# Fitting a helical minibinder to ribosomal protein uL18

How can a helix cover a β-sheet on which oily, polar and charged side chains lie side by side? Burying a nonpolar group generally pays, but its polar neighbour may lose water in the process and need a new partner. That was the problem posed by this site on large ribosomal subunit protein uL18 from Thermus thermophilus. Every verdict on binding here, like every structure, came from computation and not from measurement.

The target sequence: ARLTAYERRKFRVRNRIKRTGRLRLSVFRSLKHIYAQIIDDEKGVTLVSASSLALKLKGNKTEVARQVGRALAEKALALGIKQVAFDRGPYKYHGRVKALAEGAREGGLEF

The starting minibinder, 64 residues long: SEEEKFKEIKSILKETVEDIKDFQEVIEKALKGEFENEYFAKDILRIYVNAIIENLEKIKKILQ

The binder presented two helices joined by a loop. On the first, Glu18 and Asp19 paired with target Lys32, Asp22 hydrogen-bonded to target Ser30, and Val26 and Lys29 leaned on target Phe28. The second laid Phe40, Ile44, Ile47, Tyr48 and Ala51 along a strip running from the target's Phe28 past Tyr35 to Leu53.

Each trial made several mutations in the best binder so far, which I will call the incumbent.

## Glu36 to Lys, Phe40 to Gln, Lys58 to Glu

The calculation disfavored this trial. Phe40 had rested on target Phe28 and Gln37, loop residue Glu36 had grazed target Arg14, and Lys58 had lacked a stable partner. The mutant could not be placed reliably, so there were no new contacts to explain the result.

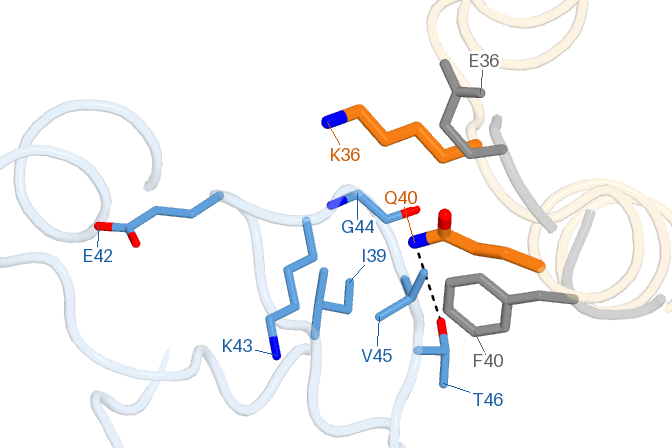
Glu36 to Lys and Phe40 to Gln near target Ile39 and Val45, with the old binder overlaid on the new pose, old side chains gray, new ones orange and target residues blue. The close-ups each come from a single predicted structure, whose polar contacts are dashed; the text follows the consensus of the predictions, so the two can differ.

## Asp22 to Tyr, Lys29 to Tyr, Phe35 to Trp

These aromatic mutations were expected to reduce affinity. They removed the carboxylate that bonded to target Ser30 and enlarged two side chains already touching target Phe28. Crowding was a possible cause, but no trustworthy pose emerged to show it.

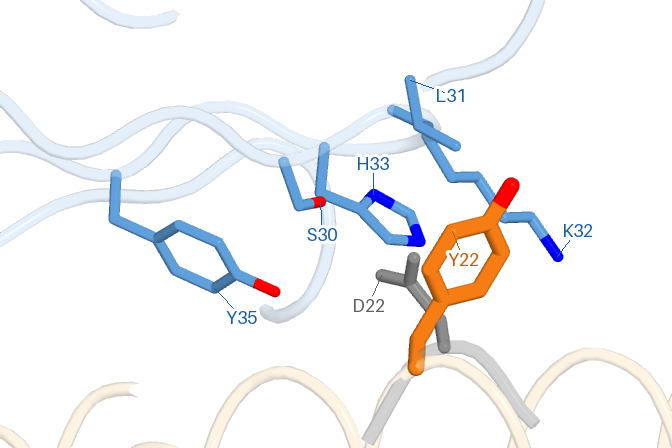
Asp22 to Tyr beside target Ser30, Lys32 and Tyr35.

## Asp22 to Tyr, Asn37 to Glu, Phe40 to Gln

This combination was predicted to be damaging. Asn37, in the loop, had only brushed target Ile39, whereas Asp22 and Phe40 had each tied a helix to the target. Disturbing both helices at once may have been costly, although the new binding geometry was too uncertain to interpret.

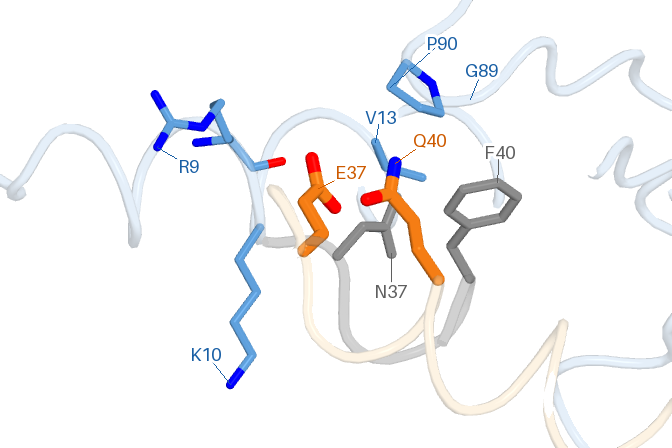
Phe40 to Gln and Asn37 to Glu near target Arg9, Lys10 and Pro90, with the old binder overlaid on the new pose.

## Asn37 to Ser, Tyr39 to Ala, Phe40 to Gln

The mutations were predicted to be tolerated, with no real gain, and the starting design remained the incumbent. Gln40 exchanged aromatic packing for a hydrogen bond to target Gln37, while Ser37 and Ala39 gave up only marginal contacts. Elsewhere, binder Tyr48 left target Tyr35 for target His33. The interface apparently could manage without a ring at position 40.

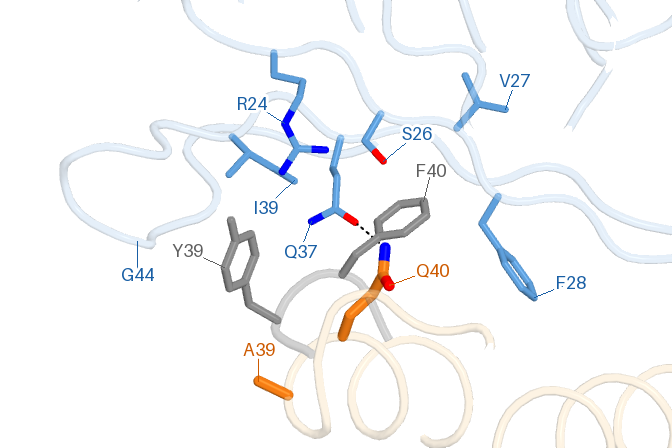
Phe40 to Gln and Tyr39 to Ala among target Phe28, Gln37 and Gly44.

## Tyr39 to Ala, Phe40 to Gln, Tyr48 to Ile

This set on the second helix was predicted to boost binding, and it became the incumbent. Gln40 hydrogen-bonded to target Ser26, made a backbone hydrogen bond with target Gln37 and lay against target Ile39. Ile48 could not make the tyrosine's hydrogen bonds but still covered target Tyr35 and Leu53, and binder Asp22 picked up a bond to that Tyr35.

The previous trial shared two of these mutations, which pointed toward Ile48 as the useful difference. The two designs also differed at position 37, however, so the comparison was imperfect.

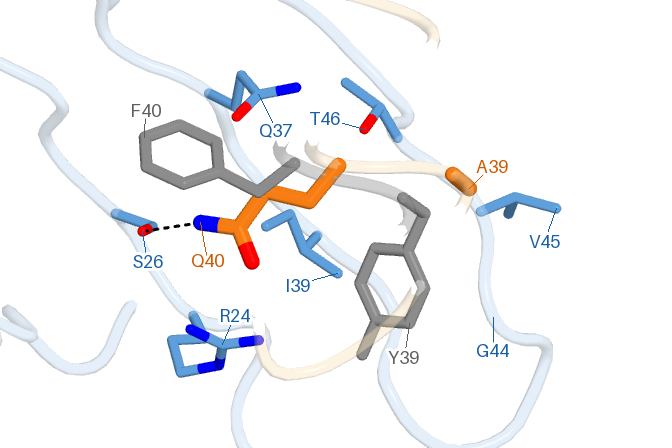
Phe40 to Gln and Tyr39 to Ala facing target Ser26, Gln37, Ile39 and Val45.

## Glu36 to Lys, Asn37 to Ser, Asp43 to Asn

The calculation strongly favored this trial, and all three mutations were carried forward. Reversing the charge at loop position 36 replaced a salt bridge to target Arg14 with one to target Asp87. Ser37 surrendered a hydrogen bond to target Asp41. On the second helix, where Asp43 had hardly reached the surface, Asn43 bonded to target Gln37 and Ser49.

An amide can donate hydrogen bonds as well as accept them, which may have suited that polar patch. Both it and the new ion pair were plausible contributors, but neither was tested alone.

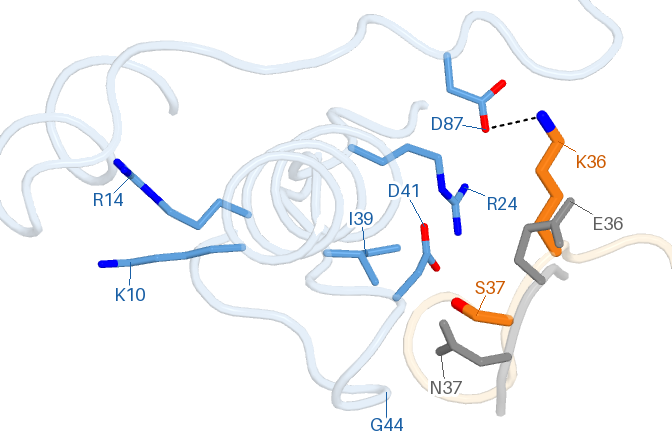
Glu36 to Lys and Asn37 to Ser near target Arg14, Arg24, Asp41 and Asp87.

## Ala39 to Val, Gln40 to Glu, Ile48 to Leu

These mutations were expected to enhance affinity slightly, enough to make a new incumbent. Glu40 kept the glutamine's hydrogen bonds and added a salt bridge to target Arg24, although it also sat near the negative charge of target Asp87. Val39 extended its contact to target Gly44, while Leu48 held target Leu53 but let go of target Tyr35. Gains and costs may have nearly cancelled.

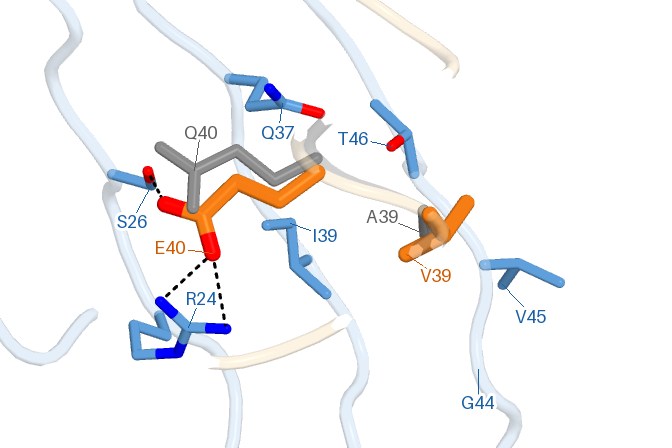
Gln40 to Glu and Ala39 to Val against target Arg24, Ser26, Gly44 and Val45.

## Glu18 to Trp, Val39 to Gln, Leu48 to Phe

Here binding was predicted to diminish sharply. The mutations removed the acid paired with target Lys32, made the residue facing target Val45 polar, and put a ring where leucine had met target Leu53. With no dependable model of the complex, the blame could not be divided.

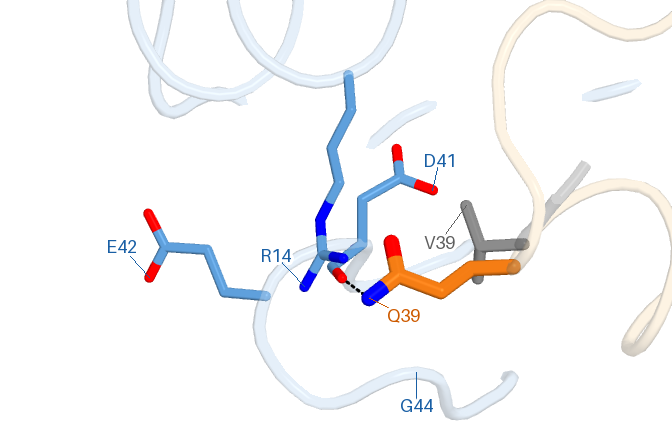
Val39 to Gln near target Arg14, Asp41 and Gly44, with the old binder overlaid on the new pose.

## Lys36 to Asp, Asn43 to Glu, Ile44 to Leu

The calculation was indifferent to this set, so the incumbent stayed. Asp36 turned the salt bridge with target Asp87 into an encounter of like charges, but found contacts with target Arg9 and Val13. Glu43 hydrogen-bonded to target Ser49, and Leu44 covered target Phe28 and Tyr35 as isoleucine had. The new contacts may have compensated for the lost ion pair.

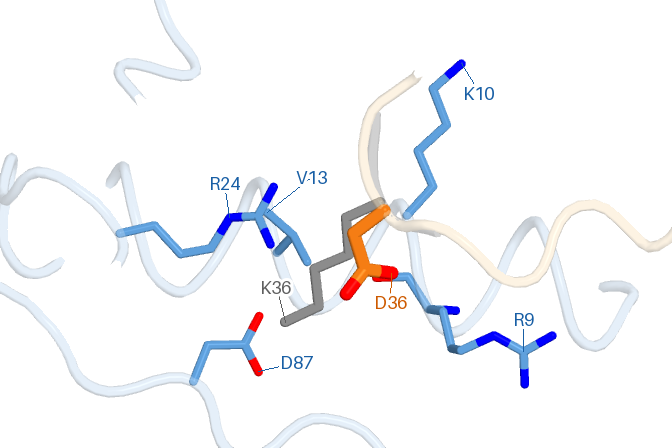
Lys36 to Asp among target Arg9, Val13 and Asp87, with the old binder overlaid on the new pose.

## Lys29 to Met, Ile44 to Leu, Ile47 to Leu

Predicted affinity hardly moved, and the mutations were not kept. Each new side chain inherited the old one's target partners: Phe28 for Met29, Phe28 and Tyr35 for Leu44, and Tyr35 and Leu53 for Leu47. This nonpolar strip seemed to accept aliphatic groups of more than one shape.

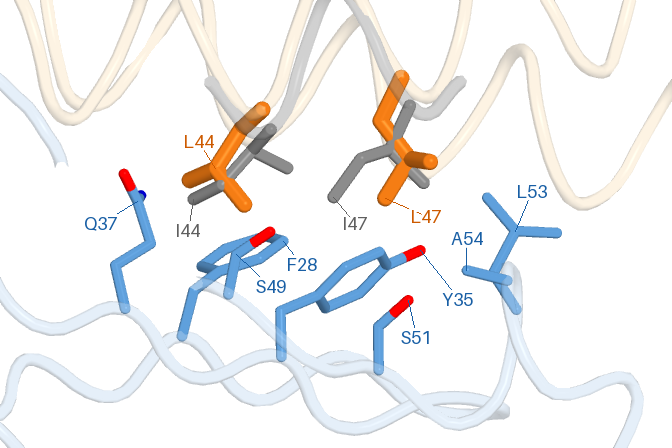
Ile47 to Leu and Ile44 to Leu over target Phe28, Tyr35 and Leu53.

## Asp19 to Tyr, Asp22 to Tyr, Glu25 to Met

Replacing these acids on the first helix was predicted to be severely damaging. Tyr19 still touched target Leu53, but Tyr22 traded the bond to target Ser30 for one to the backbone of target Leu31, and Met25 lost hold of target Phe28. Binder Leu48 also came away from target Leu53, suggesting that the bulkier helix had shifted the whole binder.

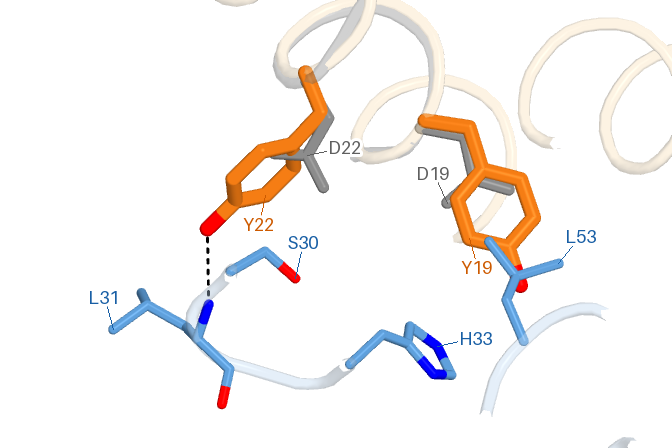
Asp22 to Tyr and Asp19 to Tyr near target Ser30, Leu31 and Leu53, with the old binder overlaid on the new pose.

## Asp22 to Glu, Glu25 to Ala, Ile44 to Met

This trial was disfavored by the calculation. Glu22 kept the bond to target Ser30 and added one to target Tyr35, and Met44 retained both aromatic partners. However, Ala25 no longer reached target Phe28, and binder Asp19 left target Leu53. Those losses, or the cost of ordering two more flexible side chains, might have outweighed the added bond.

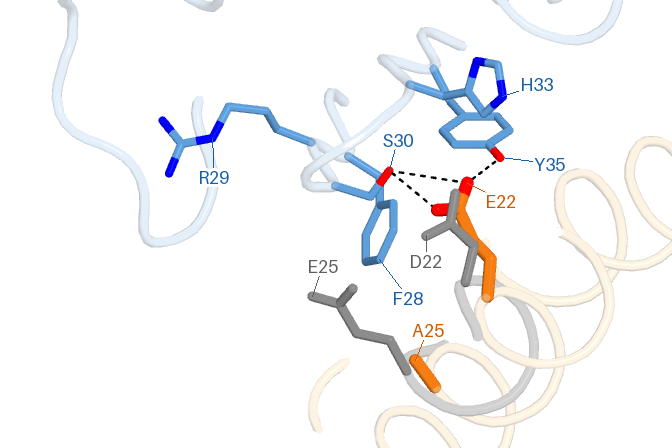
Asp22 to Glu and Glu25 to Ala beside target Phe28, Ser30 and Tyr35.

## Val39 to Ala, Ala41 to Leu, Leu48 to Gln

Reduced affinity was the expectation for this group. Ala39 kept target Val45 but lost target Gly44, and position 41 had no lasting contact before or after. Gln48 hydrogen-bonded to target Tyr35 while bringing a polar amide against target Leu53. Dehydrating that amide could have been costly, or Leu41 could have disturbed the binder's own packing.

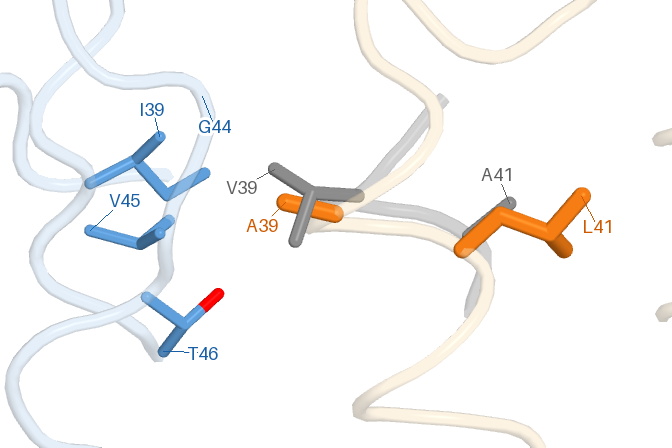
Val39 to Ala and Ala41 to Leu, shown with target Ile39, Gly44 and Val45.

## Asp19 to Asn, Glu28 to Lys, Glu40 to Gln

These mutations were predicted to be tolerated, without displacing the incumbent. Asn19 stayed on target Leu53, and position 28 remained clear of the target. Gln40 lost the links to target Arg24 and Ser26 but also removed the like-charge approach to target Asp87, perhaps a roughly even exchange.

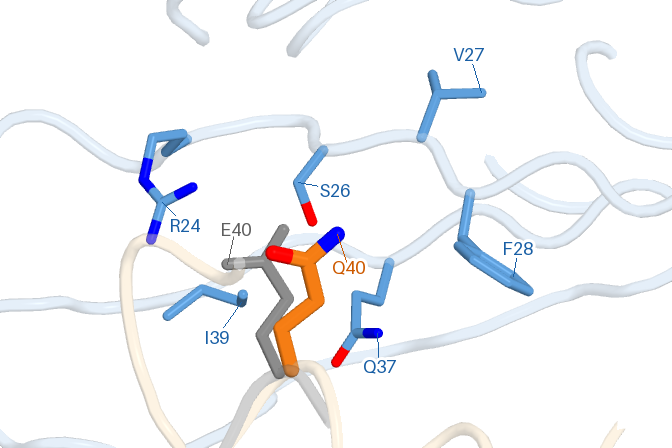
Glu40 to Gln among target Arg24, Ser26, Gln37 and Ile39.

## Asp19 to Asn, Val39 to Ala, Leu48 to Ile

This trial was predicted to be slightly advantageous and supplied the next incumbent. Ile48 regained target Tyr35 while holding target Leu53, and binder Asp22 again bonded to that tyrosine. Asn19 preserved its contact with target Leu53, and Ala39 rested on target Val45 alone.

Notice that positions 39 and 48 had returned to earlier residues. Val39 and Leu48 had entered as part of a favored set, but that had never shown that either one helped.

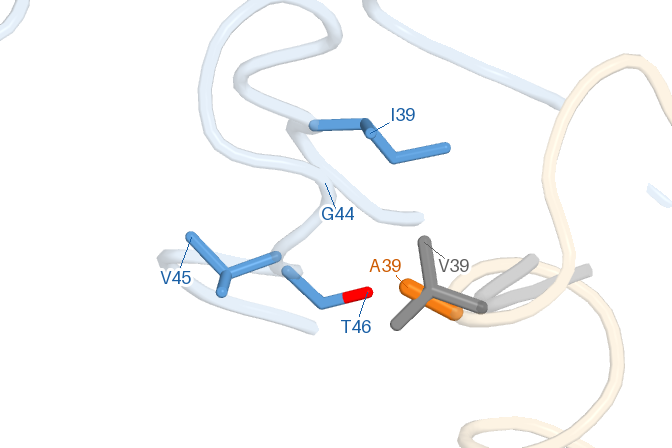
Val39 to Ala opposite target Gly44, Val45 and Thr46.

## Ala39 to Trp, Ile47 to Ser, Ala51 to Val

Together these were predicted to diminish binding. Trp39 spread over target Ile39, Asp41 and Gly44, and Val51 stayed on target Leu53. Ser47, though, only skimmed the surface where isoleucine had covered target Tyr35 and Leu53. Extra bulk near the loop probably could not repay that loss of nonpolar packing.

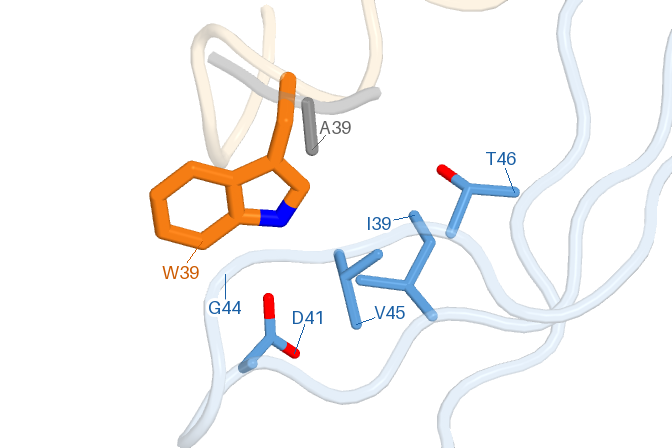
Ala39 to Trp near target Ile39, Asp41 and Gly44.

## Ala39 to Ser, Asn43 to His, Ile47 to Leu

The calculation disfavored these changes to the second helix. Ser39 exchanged packing on target Val45 for a bond to the backbone of target Gly44, His43 kept the bond to target Ser49, and Leu47 made only glancing contacts. Since Leu47 had packed well in an earlier trial, its looseness here probably depended on the neighbouring residues.

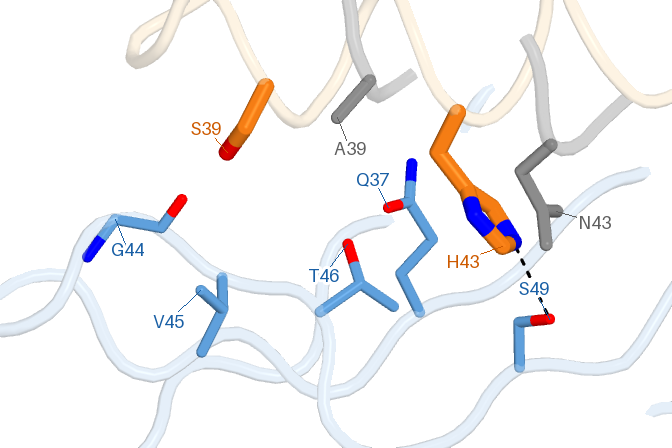
Asn43 to His and Ala39 to Ser facing target Gln37, Gly44, Val45 and Ser49.

## Asn19 to Arg, Asp22 to Thr, Ile48 to Asn

This set was expected to reduce affinity. Arg19 still met target Leu53, but Thr22 lost the hydrogen bonds to target Ser30 and Tyr35. Asn48 bonded to that tyrosine at the expense of isoleucine's packing, and binder Glu18 lost its salt bridge to target Lys32. As with glutamine, a hydrogen bond from position 48 did not rescue the design.

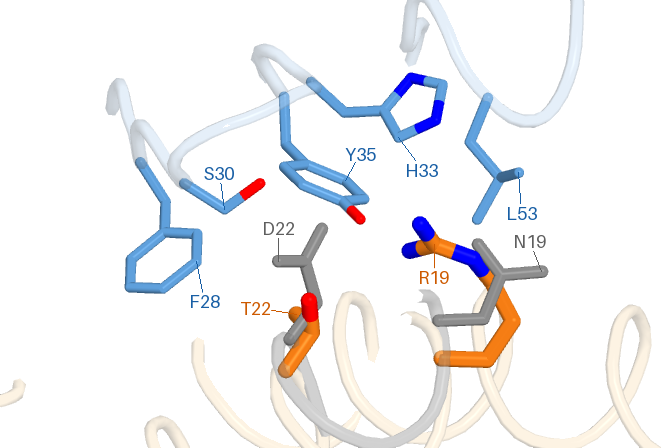
Asp22 to Thr and Asn19 to Arg beside target Ser30, Tyr35 and Leu53.

## The mutations carried forward

The best design overall came from the trial of Asp19 to Asn, Val39 to Ala and Leu48 to Ile.

Its sequence: SEEEKFKEIKSILKETVENIKDFQEVIEKALKGEFKSEAEAKNILRIIVNAIIENLEKIKKILQ

Relative to the start, it carried Asp19 to Asn, Glu36 to Lys, Asn37 to Ser, Tyr39 to Ala, Phe40 to Glu, Asp43 to Asn and Tyr48 to Ile. Its interface was modelled with confidence, and it was predicted to bind far better than the starting design.

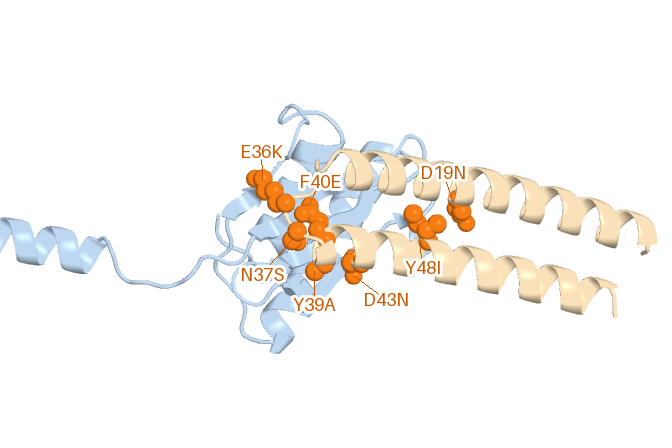
The whole final complex, with the target pale blue, the binder pale orange and side chains that differ from the start as orange spheres.

So what did this target want? Over the target's Phe28, Tyr35 and Leu53, the predictions favored an aliphatic face built from binder Val26, Ile44, Ile47, Ile48 and Ala51, with leucine sometimes an acceptable substitute for isoleucine. Beside it they favored a short acid, binder Asp22, bonding to target Ser30 and Tyr35. Binder Glu18 and Glu54 paired with target Lys32 and Lys56, though Glu54 was never varied.

Over the target's polar Arg24, Ser26, Gln37 and Ser49, the predictions favored hydrogen-bonding partners: Glu or Gln at binder position 40 and Asn at 43. A small nonpolar residue at 39 suited target Val45. Binder Lys36 complemented target Asp87, although a set containing Asp36 and Glu43 did about as well.

The calculation disfavored sets that replaced binder Asp22, added large aromatic side chains, removed Glu18 or Glu25, or put small or amide-bearing polar residues at 47 or 48. Because the mutations always came in groups, each of these preferences remained an inference about predicted binding.